Interviewer: A small helical binder has to shed water and match the greasy and charged groups on another protein's surface. Here that is a DUF4913 domain-containing protein from Corynebacterium.

The target sequence: MEPMIHQSVSDFVKQTIATAIGDTVLEAVNAKLEDPDFSDEFEMIVGSEIEKLTTITTAPEPQFKSVVEFVDRFIRPMYATTRSGQDRVNWSRKWYTHPEAVTRLNALWRTYEHLRSRDEDGFLEEFLRVHADYHMRQIMSEDGVFAQCSARDTASVPLPAEPAHSPTPTQ

The starting binder, with 70 residues: SDELERAYNRFEFSLNRFRDDPDSDEAREDLSEAFEALLFARLKNGYSAEDVFLLMASFRAELEEILRNR

The predicted pose of the binder on its target:
Amino acid sequence: MEPMIHQSVSDFVKQTIATAIGDTVLEAVNAKLEDPDFSDEFEMIVGSEIEKLTTITTAPEPQFKSVVEFVDRFIRPMYATTRSGQDRVNWSRKWYTHPEAVTRLNALWRTYEHLRSRDEDGFLEEFLRVHADYHMRQIMSEDGVFAQCSARDTASVPLPAEPAHSPTPTQ
Amino acid sequence: SDELERAYNRFEFSLNRFRDDPDSDEAREDLSEAFEALLFARLKNGYSAEDVFLLMASFRAELEEILRNR
Repeated sequence: MEPMIHQSVSDFVKQTIATAIGDTVLEAVNAKLEDPDFSDEFEMIVGSEIEKLTTITTAPEPQFKSVVEFVDRFIRPMYATTRSGQDRVNWSRKWYTHPEAVTRLNALWRTYEHLRSRDEDGFLEEFLRVHADYHMRQIMSEDGVFAQCSARDTASVPLPAEPAHSPTPTQ
Repeated sequence: SDELERAYNRFEFSLNRFRDDPDSDEAREDLSEAFEALLFARLKNGYSAEDVFLLMASFRAELEEILRNR
């Protein structure tokens, strides 16, 4: 019962997102079916999407199976500090609760695996220089998301917003 | 996986206790810990960053609704 309930809630969220995407695609397809020049464009779009899926399924197995493993086995050792004391490092022990950090670190993990699959012997210089150093400097900078997190983790706060004003409709 | 199932069940249990008494410091702390564990378990088990970001947004919205209606 519990595994089925847990899976059902996760599946509901995924199905809701997939339905929204599918409905948008279906509406676009129906609009295109009324276009007399659509046939060639449709076949090209479908072929492109199939090629993307086939390429994904033939990719080499990842070296790290999750962003968590990537962070623990690659990022944390690679950007290790020689400073003593954890309160001198702009890093969060709970990095996974910070949306910016999760997004950047996940992007780095996917880029790592992509570049490695194309050039296993030579990818690392480009990865470090072009991608990893940029994002790690962003999140570990003195004004970055982890600047106040070393001694005690401080939650990320969304940028402020005001409720949108509802203008009077123009007739 | 068993880790995902345990994290979800802990989170759901903690959320319901928070809903019943949103001013309880114990309920708030338990919910925070359960949600952090759920985020970690999802990322460890290959959920996309986009799915996890949407979960964080949904959780914030749910908390705001519960607190608004107490």

Designer: All structures and binding outcomes here are computed, not measured. The starting binder is our first reference, and it has no reliable pose on the target.

Interviewer: So its contacts are unknown. Does changing the binder's glutamate 36 to lysine and lysine 44 to asparagine, both in helix 2, make it weaker?

Designer: Yes, weaker in the prediction. There is still no dependable pose to explain why.

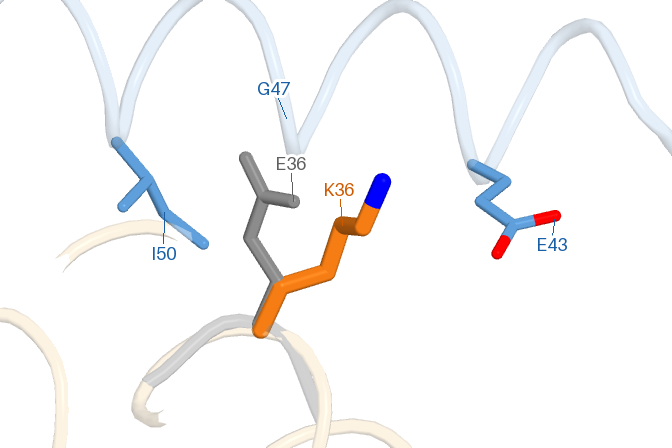
Glutamate 36 to lysine near target Glu43, Gly47 and Ile50, with the old side chain gray, the new orange and the target blue. These views use one predicted model apiece and draw its polar contacts as dashes; only those that persist from model to model count as bonds in the text.

Interviewer: Compare tyrosine 8 to phenylalanine in helix 1, plus leucine 39 to tryptophan in helix 2, with the reference. Which binds more tightly?

Designer: The reference is predicted to. The mutant's placement stays uncertain.

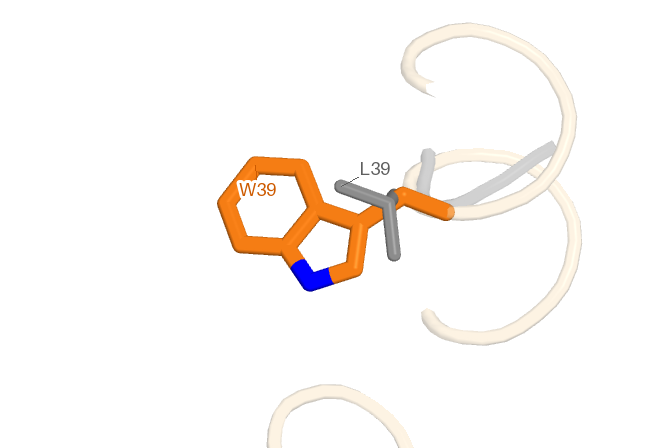
Leucine 39 to tryptophan, with no target residue nearby.

Interviewer: After leucine 4 to phenylalanine in helix 1 and leucine 54 to methionine in helix 3, does binding go down?

Designer: Yes, computed binding falls, again without trustworthy contacts to interpret.

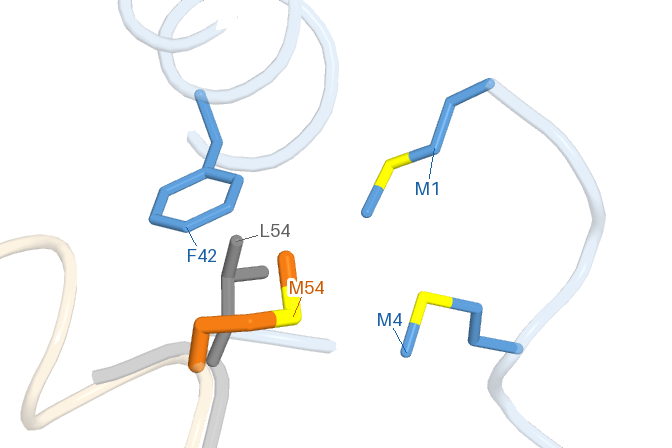
Leucine 54 to methionine, with target Met1, Met4 and Phe42.

Interviewer: Is binding worse or better with leucine 43 to isoleucine in helix 2 and tyrosine 47 to aspartate in the following loop?

Designer: Predicted worse, and the pose remains unresolved.

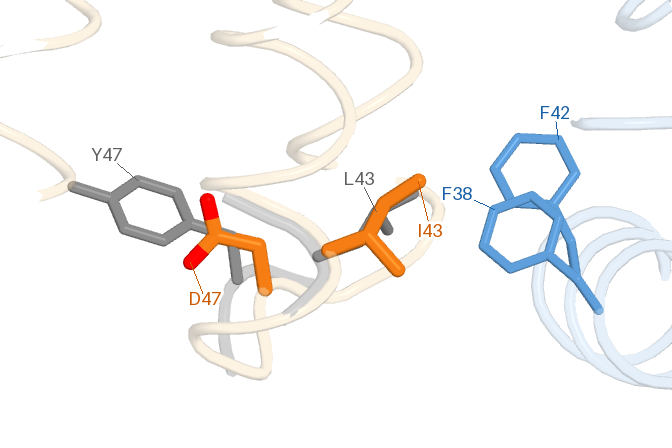
Leucine 43 to isoleucine and tyrosine 47 to aspartate, with target Phe38 and Phe42.

Interviewer: What do glutamate 12 to arginine in helix 1 and phenylalanine 59 to tyrosine in helix 3 do?

Designer: They strengthen predicted binding, and this mutant becomes the reference. A credible pose appears, yet neither new residue steadily touches the target, so any effect is probably indirect.

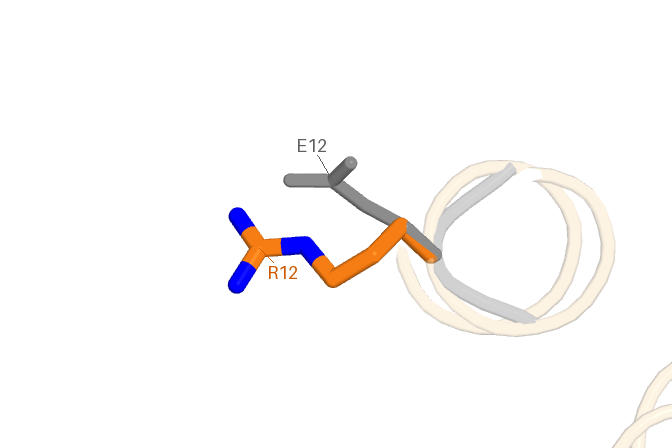
Glutamate 12 to arginine, with no target residue in range.

Interviewer: Binder Leu4 lies off the interface, while Leu43 nestles against target Val67, Trp95, Tyr96 and Val102. Do leucine 4 to isoleucine and leucine 43 to methionine weaken binding?

Designer: Yes, greatly, in the model, and the pose becomes unreliable. That hydrophobic pocket may prefer leucine's shape, though either mutation could be responsible.

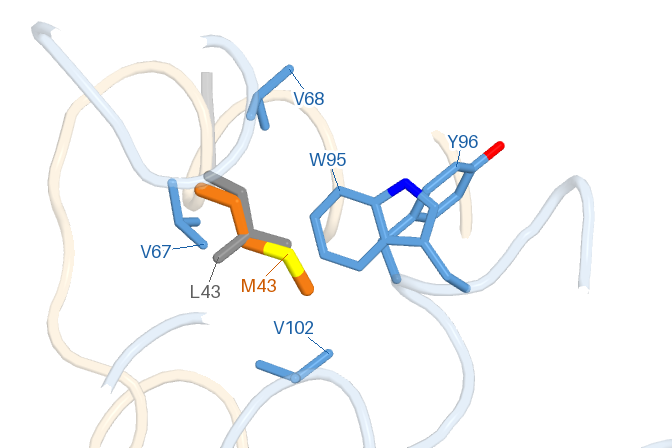
Leucine 43 to methionine amid target Val67, Val68, Trp95, Tyr96 and Val102.

Interviewer: Binder Glu36 touches target Thr97 and forms a salt bridge with Lys94. Asn45, also in helix 2, has no steady contact. Which binds more tightly, the reference or glutamate 36 to valine with asparagine 45 to aspartate?

Designer: The reference, by a wide predicted margin. The mutant has no settled pose, plausibly because valine cannot pair with lysine's positive charge.

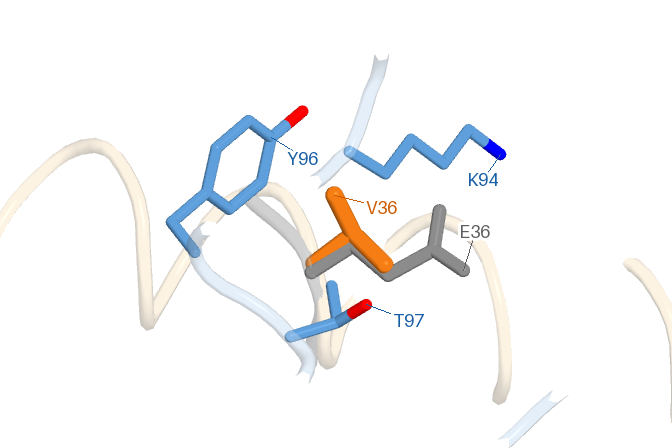
Glutamate 36 to valine, with target Lys94, Tyr96 and Thr97.

Interviewer: Neither Leu4 nor the binder's loop residue Gly46 holds the target. Does binding drop after leucine 4 to glutamine and glycine 46 to valine?

Designer: Yes, predicted binding drops sharply and the pose is lost. Contacts don't explain it; perhaps the loop needs glycine's backbone freedom.

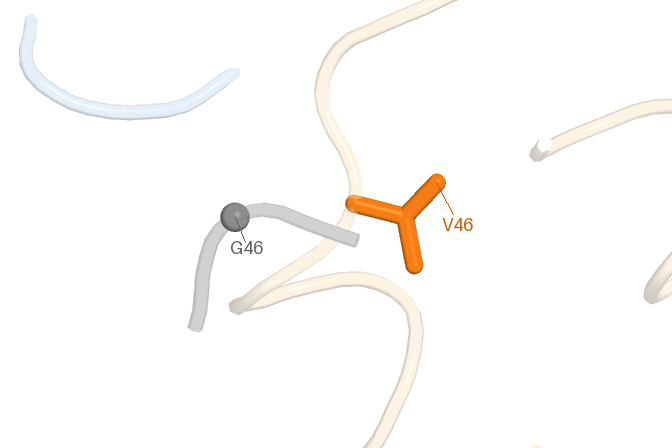
Glycine 46 to valine, with no target residue close by.

Interviewer: Binder Phe40, in helix 2, rests on target Val68 and Tyr96, beside Leu43's pocket. Are phenylalanine 40 to lysine and leucine 43 to phenylalanine worse or better?

Designer: Far worse, as modelled, with no reliable pose. A charge on a greasy patch or a ring crowding the pocket could each do that.

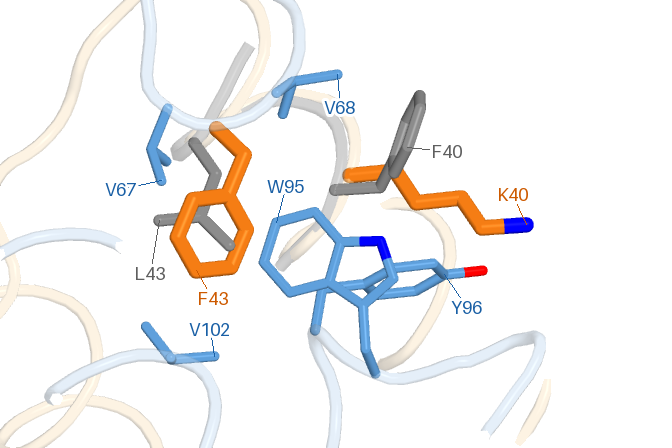
Phenylalanine 40 to lysine and leucine 43 to phenylalanine, with target Val67, Val68, Trp95, Tyr96 and Val102.

Interviewer: In helix 3, binder Phe53 touches target Pro99, and Ser58 has no stable partner. What do phenylalanine 53 to valine and serine 58 to lysine do?

Designer: They greatly strengthen predicted binding, and both enter the reference. Val53 keeps the Pro99 contact, while Lys58 makes no lasting one. The smaller side chain may seat the helix better, but the mutations aren't separated.

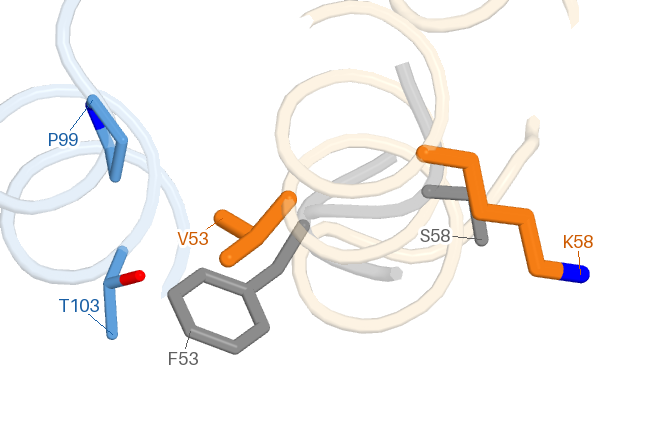
Phenylalanine 53 to valine and serine 58 to lysine, with target Pro99 and Thr103.

Interviewer: Back at the binder's patch and pocket residues, do phenylalanine 40 to tyrosine and leucine 43 to isoleucine make it weaker?

Designer: Yes, it is expected to be weaker. Tyr40 retains target Val68 and Tyr96. Ile43 touches those two as well but loses Val67, Trp95 and Val102, suggesting that branching nearer the backbone fills the pocket poorly.

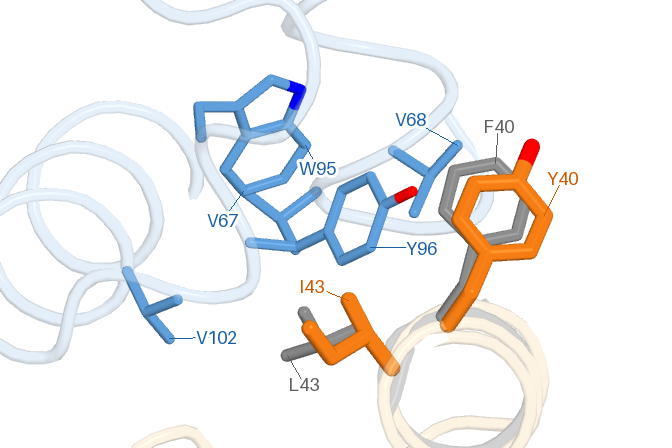
Phenylalanine 40 to tyrosine and leucine 43 to isoleucine, with target Val67, Val68, Trp95, Tyr96 and Val102.

Interviewer: In helix 3, binder Ala49 meets target Asn106, and Arg60 meets Pro158. Which binds more tightly, alanine 49 to valine with arginine 60 to phenylalanine, or the reference?

Designer: The prediction strongly favors the reference. Both contacts survive and Val49 adds target Val102, but binder Leu43 loses Trp95. The added bulk may nudge it out of place.

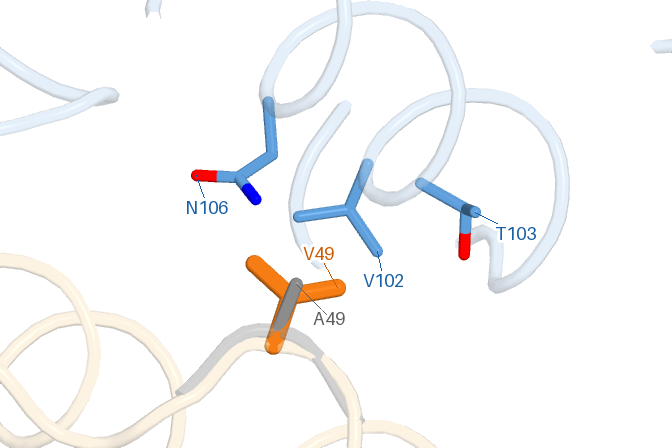
Alanine 49 to valine, with target Val102, Thr103 and Asn106.

Interviewer: With phenylalanine 40 to methionine on the patch and leucine 43 to tryptophan in the pocket, does binding go down?

Designer: Yes, steeply, in the prediction. Met40 keeps its partners. Trp43 retains target Val67 and Val102 and reaches Asn106, but loses Trp95 and Tyr96, while binder Glu36 leaves Thr97. The big ring probably shifts the helix.

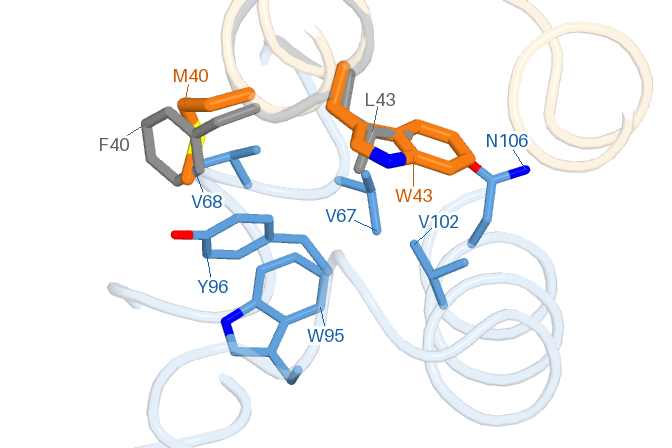
Phenylalanine 40 to methionine and leucine 43 to tryptophan, with target Val67, Trp95, Tyr96, Val102 and Asn106.

Interviewer: At the same sites, are phenylalanine 40 to tyrosine and leucine 43 to glutamate worse or better?

Designer: Predicted much worse, without a dependable pose. Burying a carboxylate among hydrophobic residues is likely costly.

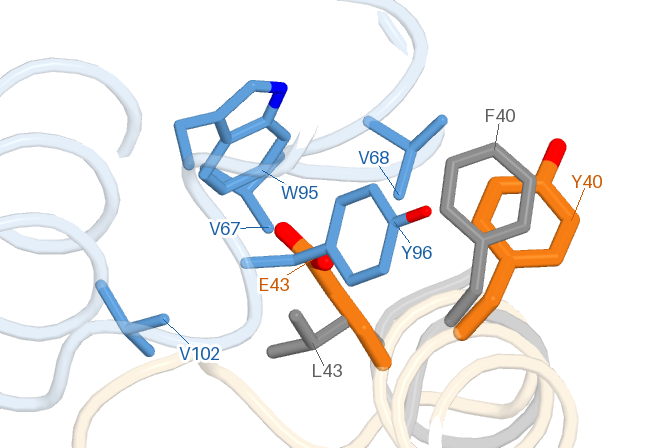
Phenylalanine 40 to tyrosine and leucine 43 to glutamate, with target Val67, Val68, Trp95, Tyr96 and Val102.

Interviewer: What do glutamate 36 to arginine, at the salt bridge, and leucine 43 to methionine, in the pocket, do?

Designer: They severely weaken computed binding and unsettle the pose. Arginine could repel target Lys94, though methionine also appeared in an earlier loss.

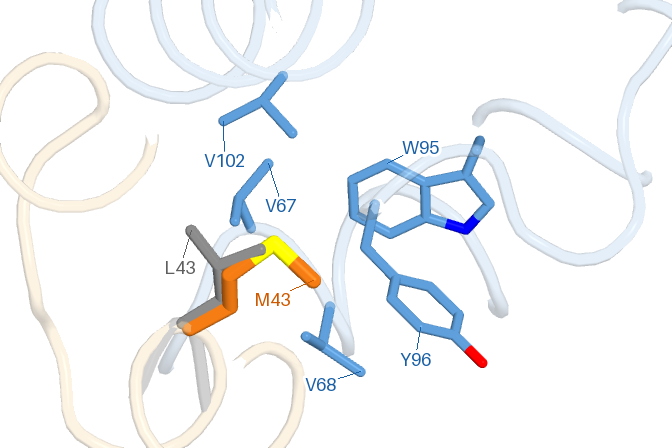
Leucine 43 to methionine, with target Val67, Val68, Trp95, Tyr96 and Val102.

Interviewer: Binder Leu39, like Glu36, leans on target Thr97. Do glutamate 36 to tryptophan and leucine 39 to tryptophan weaken binding?

Designer: Yes, markedly, as modelled, and no convincing pose remains. The charge partner for target Lys94 is gone, and two large rings may not fit.

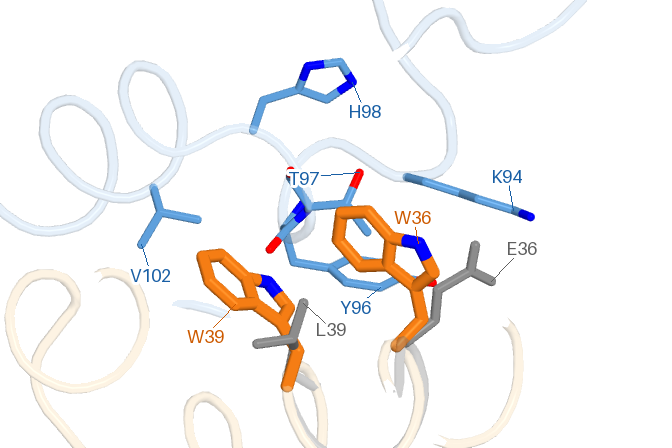
Glutamate 36 and leucine 39 to tryptophan, with target Lys94, Tyr96, Thr97, His98 and Val102.

Interviewer: Binder Phe40 still rests on target Val68 and Tyr96; Leu55, in helix 3, has no steady contact. Which binds more tightly, the reference or phenylalanine 40 to tyrosine with leucine 55 to phenylalanine?

Designer: The mutant is predicted to, and it becomes the reference. Tyr40 keeps both partners, Phe55 stays off the interface, and binder Val53 gains target Val102. Either mutation may help, and the earlier losses with Tyr40 now look more attributable to replacing Leu43.

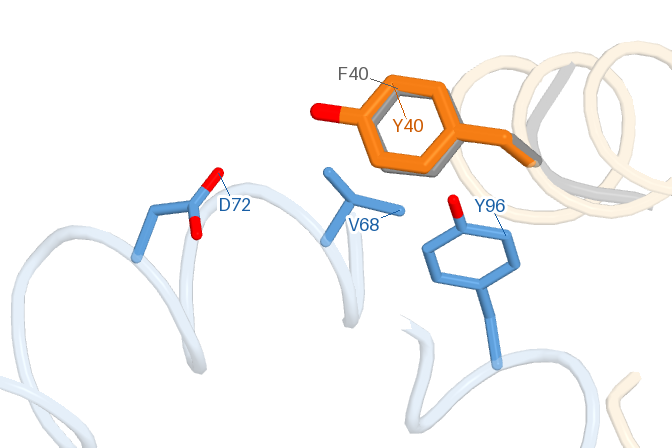
Phenylalanine 40 to tyrosine, with target Val68, Asp72 and Tyr96.

Interviewer: After tyrosine 40 to tryptophan on that patch and leucine 43 to histidine in the pocket, does binding fall?

Designer: Yes, predicted binding falls a long way, and the pose turns uncertain. Histidine may be too polar there, or tryptophan too large.

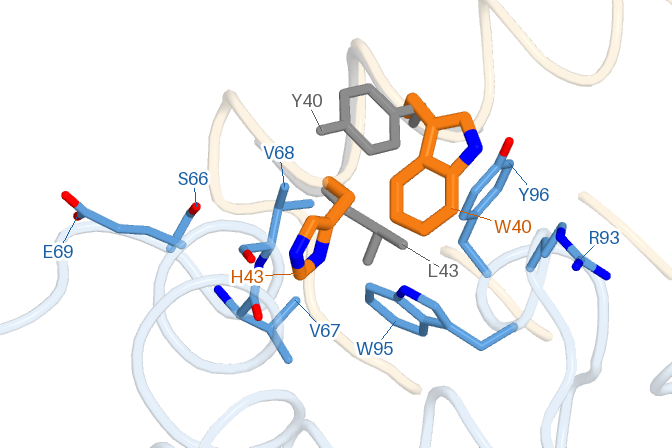
Tyrosine 40 to tryptophan and leucine 43 to histidine, with target Val67, Val68, Trp95 and Tyr96.

Interviewer: Which design is best overall?

Designer: The one carrying Arg12, Tyr40, Val53, Phe55, Lys58 and Tyr59. It has a confidently modelled interface and is predicted to bind far better than the start.

Its sequence: SDELERAYNRFRFSLNRFRDDPDSDEAREDLSEAFEALLYARLKNGYSAEDVVLFMAKYRAELEEILRNR

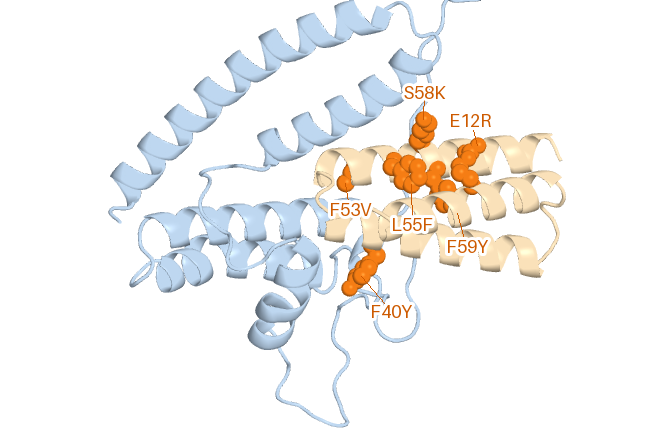
The final complex, with the target pale blue, the binder pale orange and mutated side chains as orange spheres.

Interviewer: What does this target want from a binder?

Designer: The predictions favor a snug hydrophobic center. Binder Leu43 sits against target Val67, Trp95, Tyr96 and Val102, and every mutant replacing it fares worse, though each carries a second mutation. Tyrosine or phenylalanine at binder position 40 covers target Val68 and Tyr96, flanked by binder Leu39 on Tyr96 and Thr97, and binder Lys44 on Val68.

Along helix 3, they favor compact side chains: binder Ala49 against target Asn106, and binder Val53 against Pro99 and Val102. Further along, binder Met56 meets target Thr97 and Pro99, and binder Arg60 meets Pro158. Two binder acids form salt bridges, Glu36 with target Lys94 and Glu50 with target Arg110, although position 50 is never varied.

They argue against charging or reshaping the side chain in the pocket, removing the acid at binder position 36, and adding bulk at 39 or 49.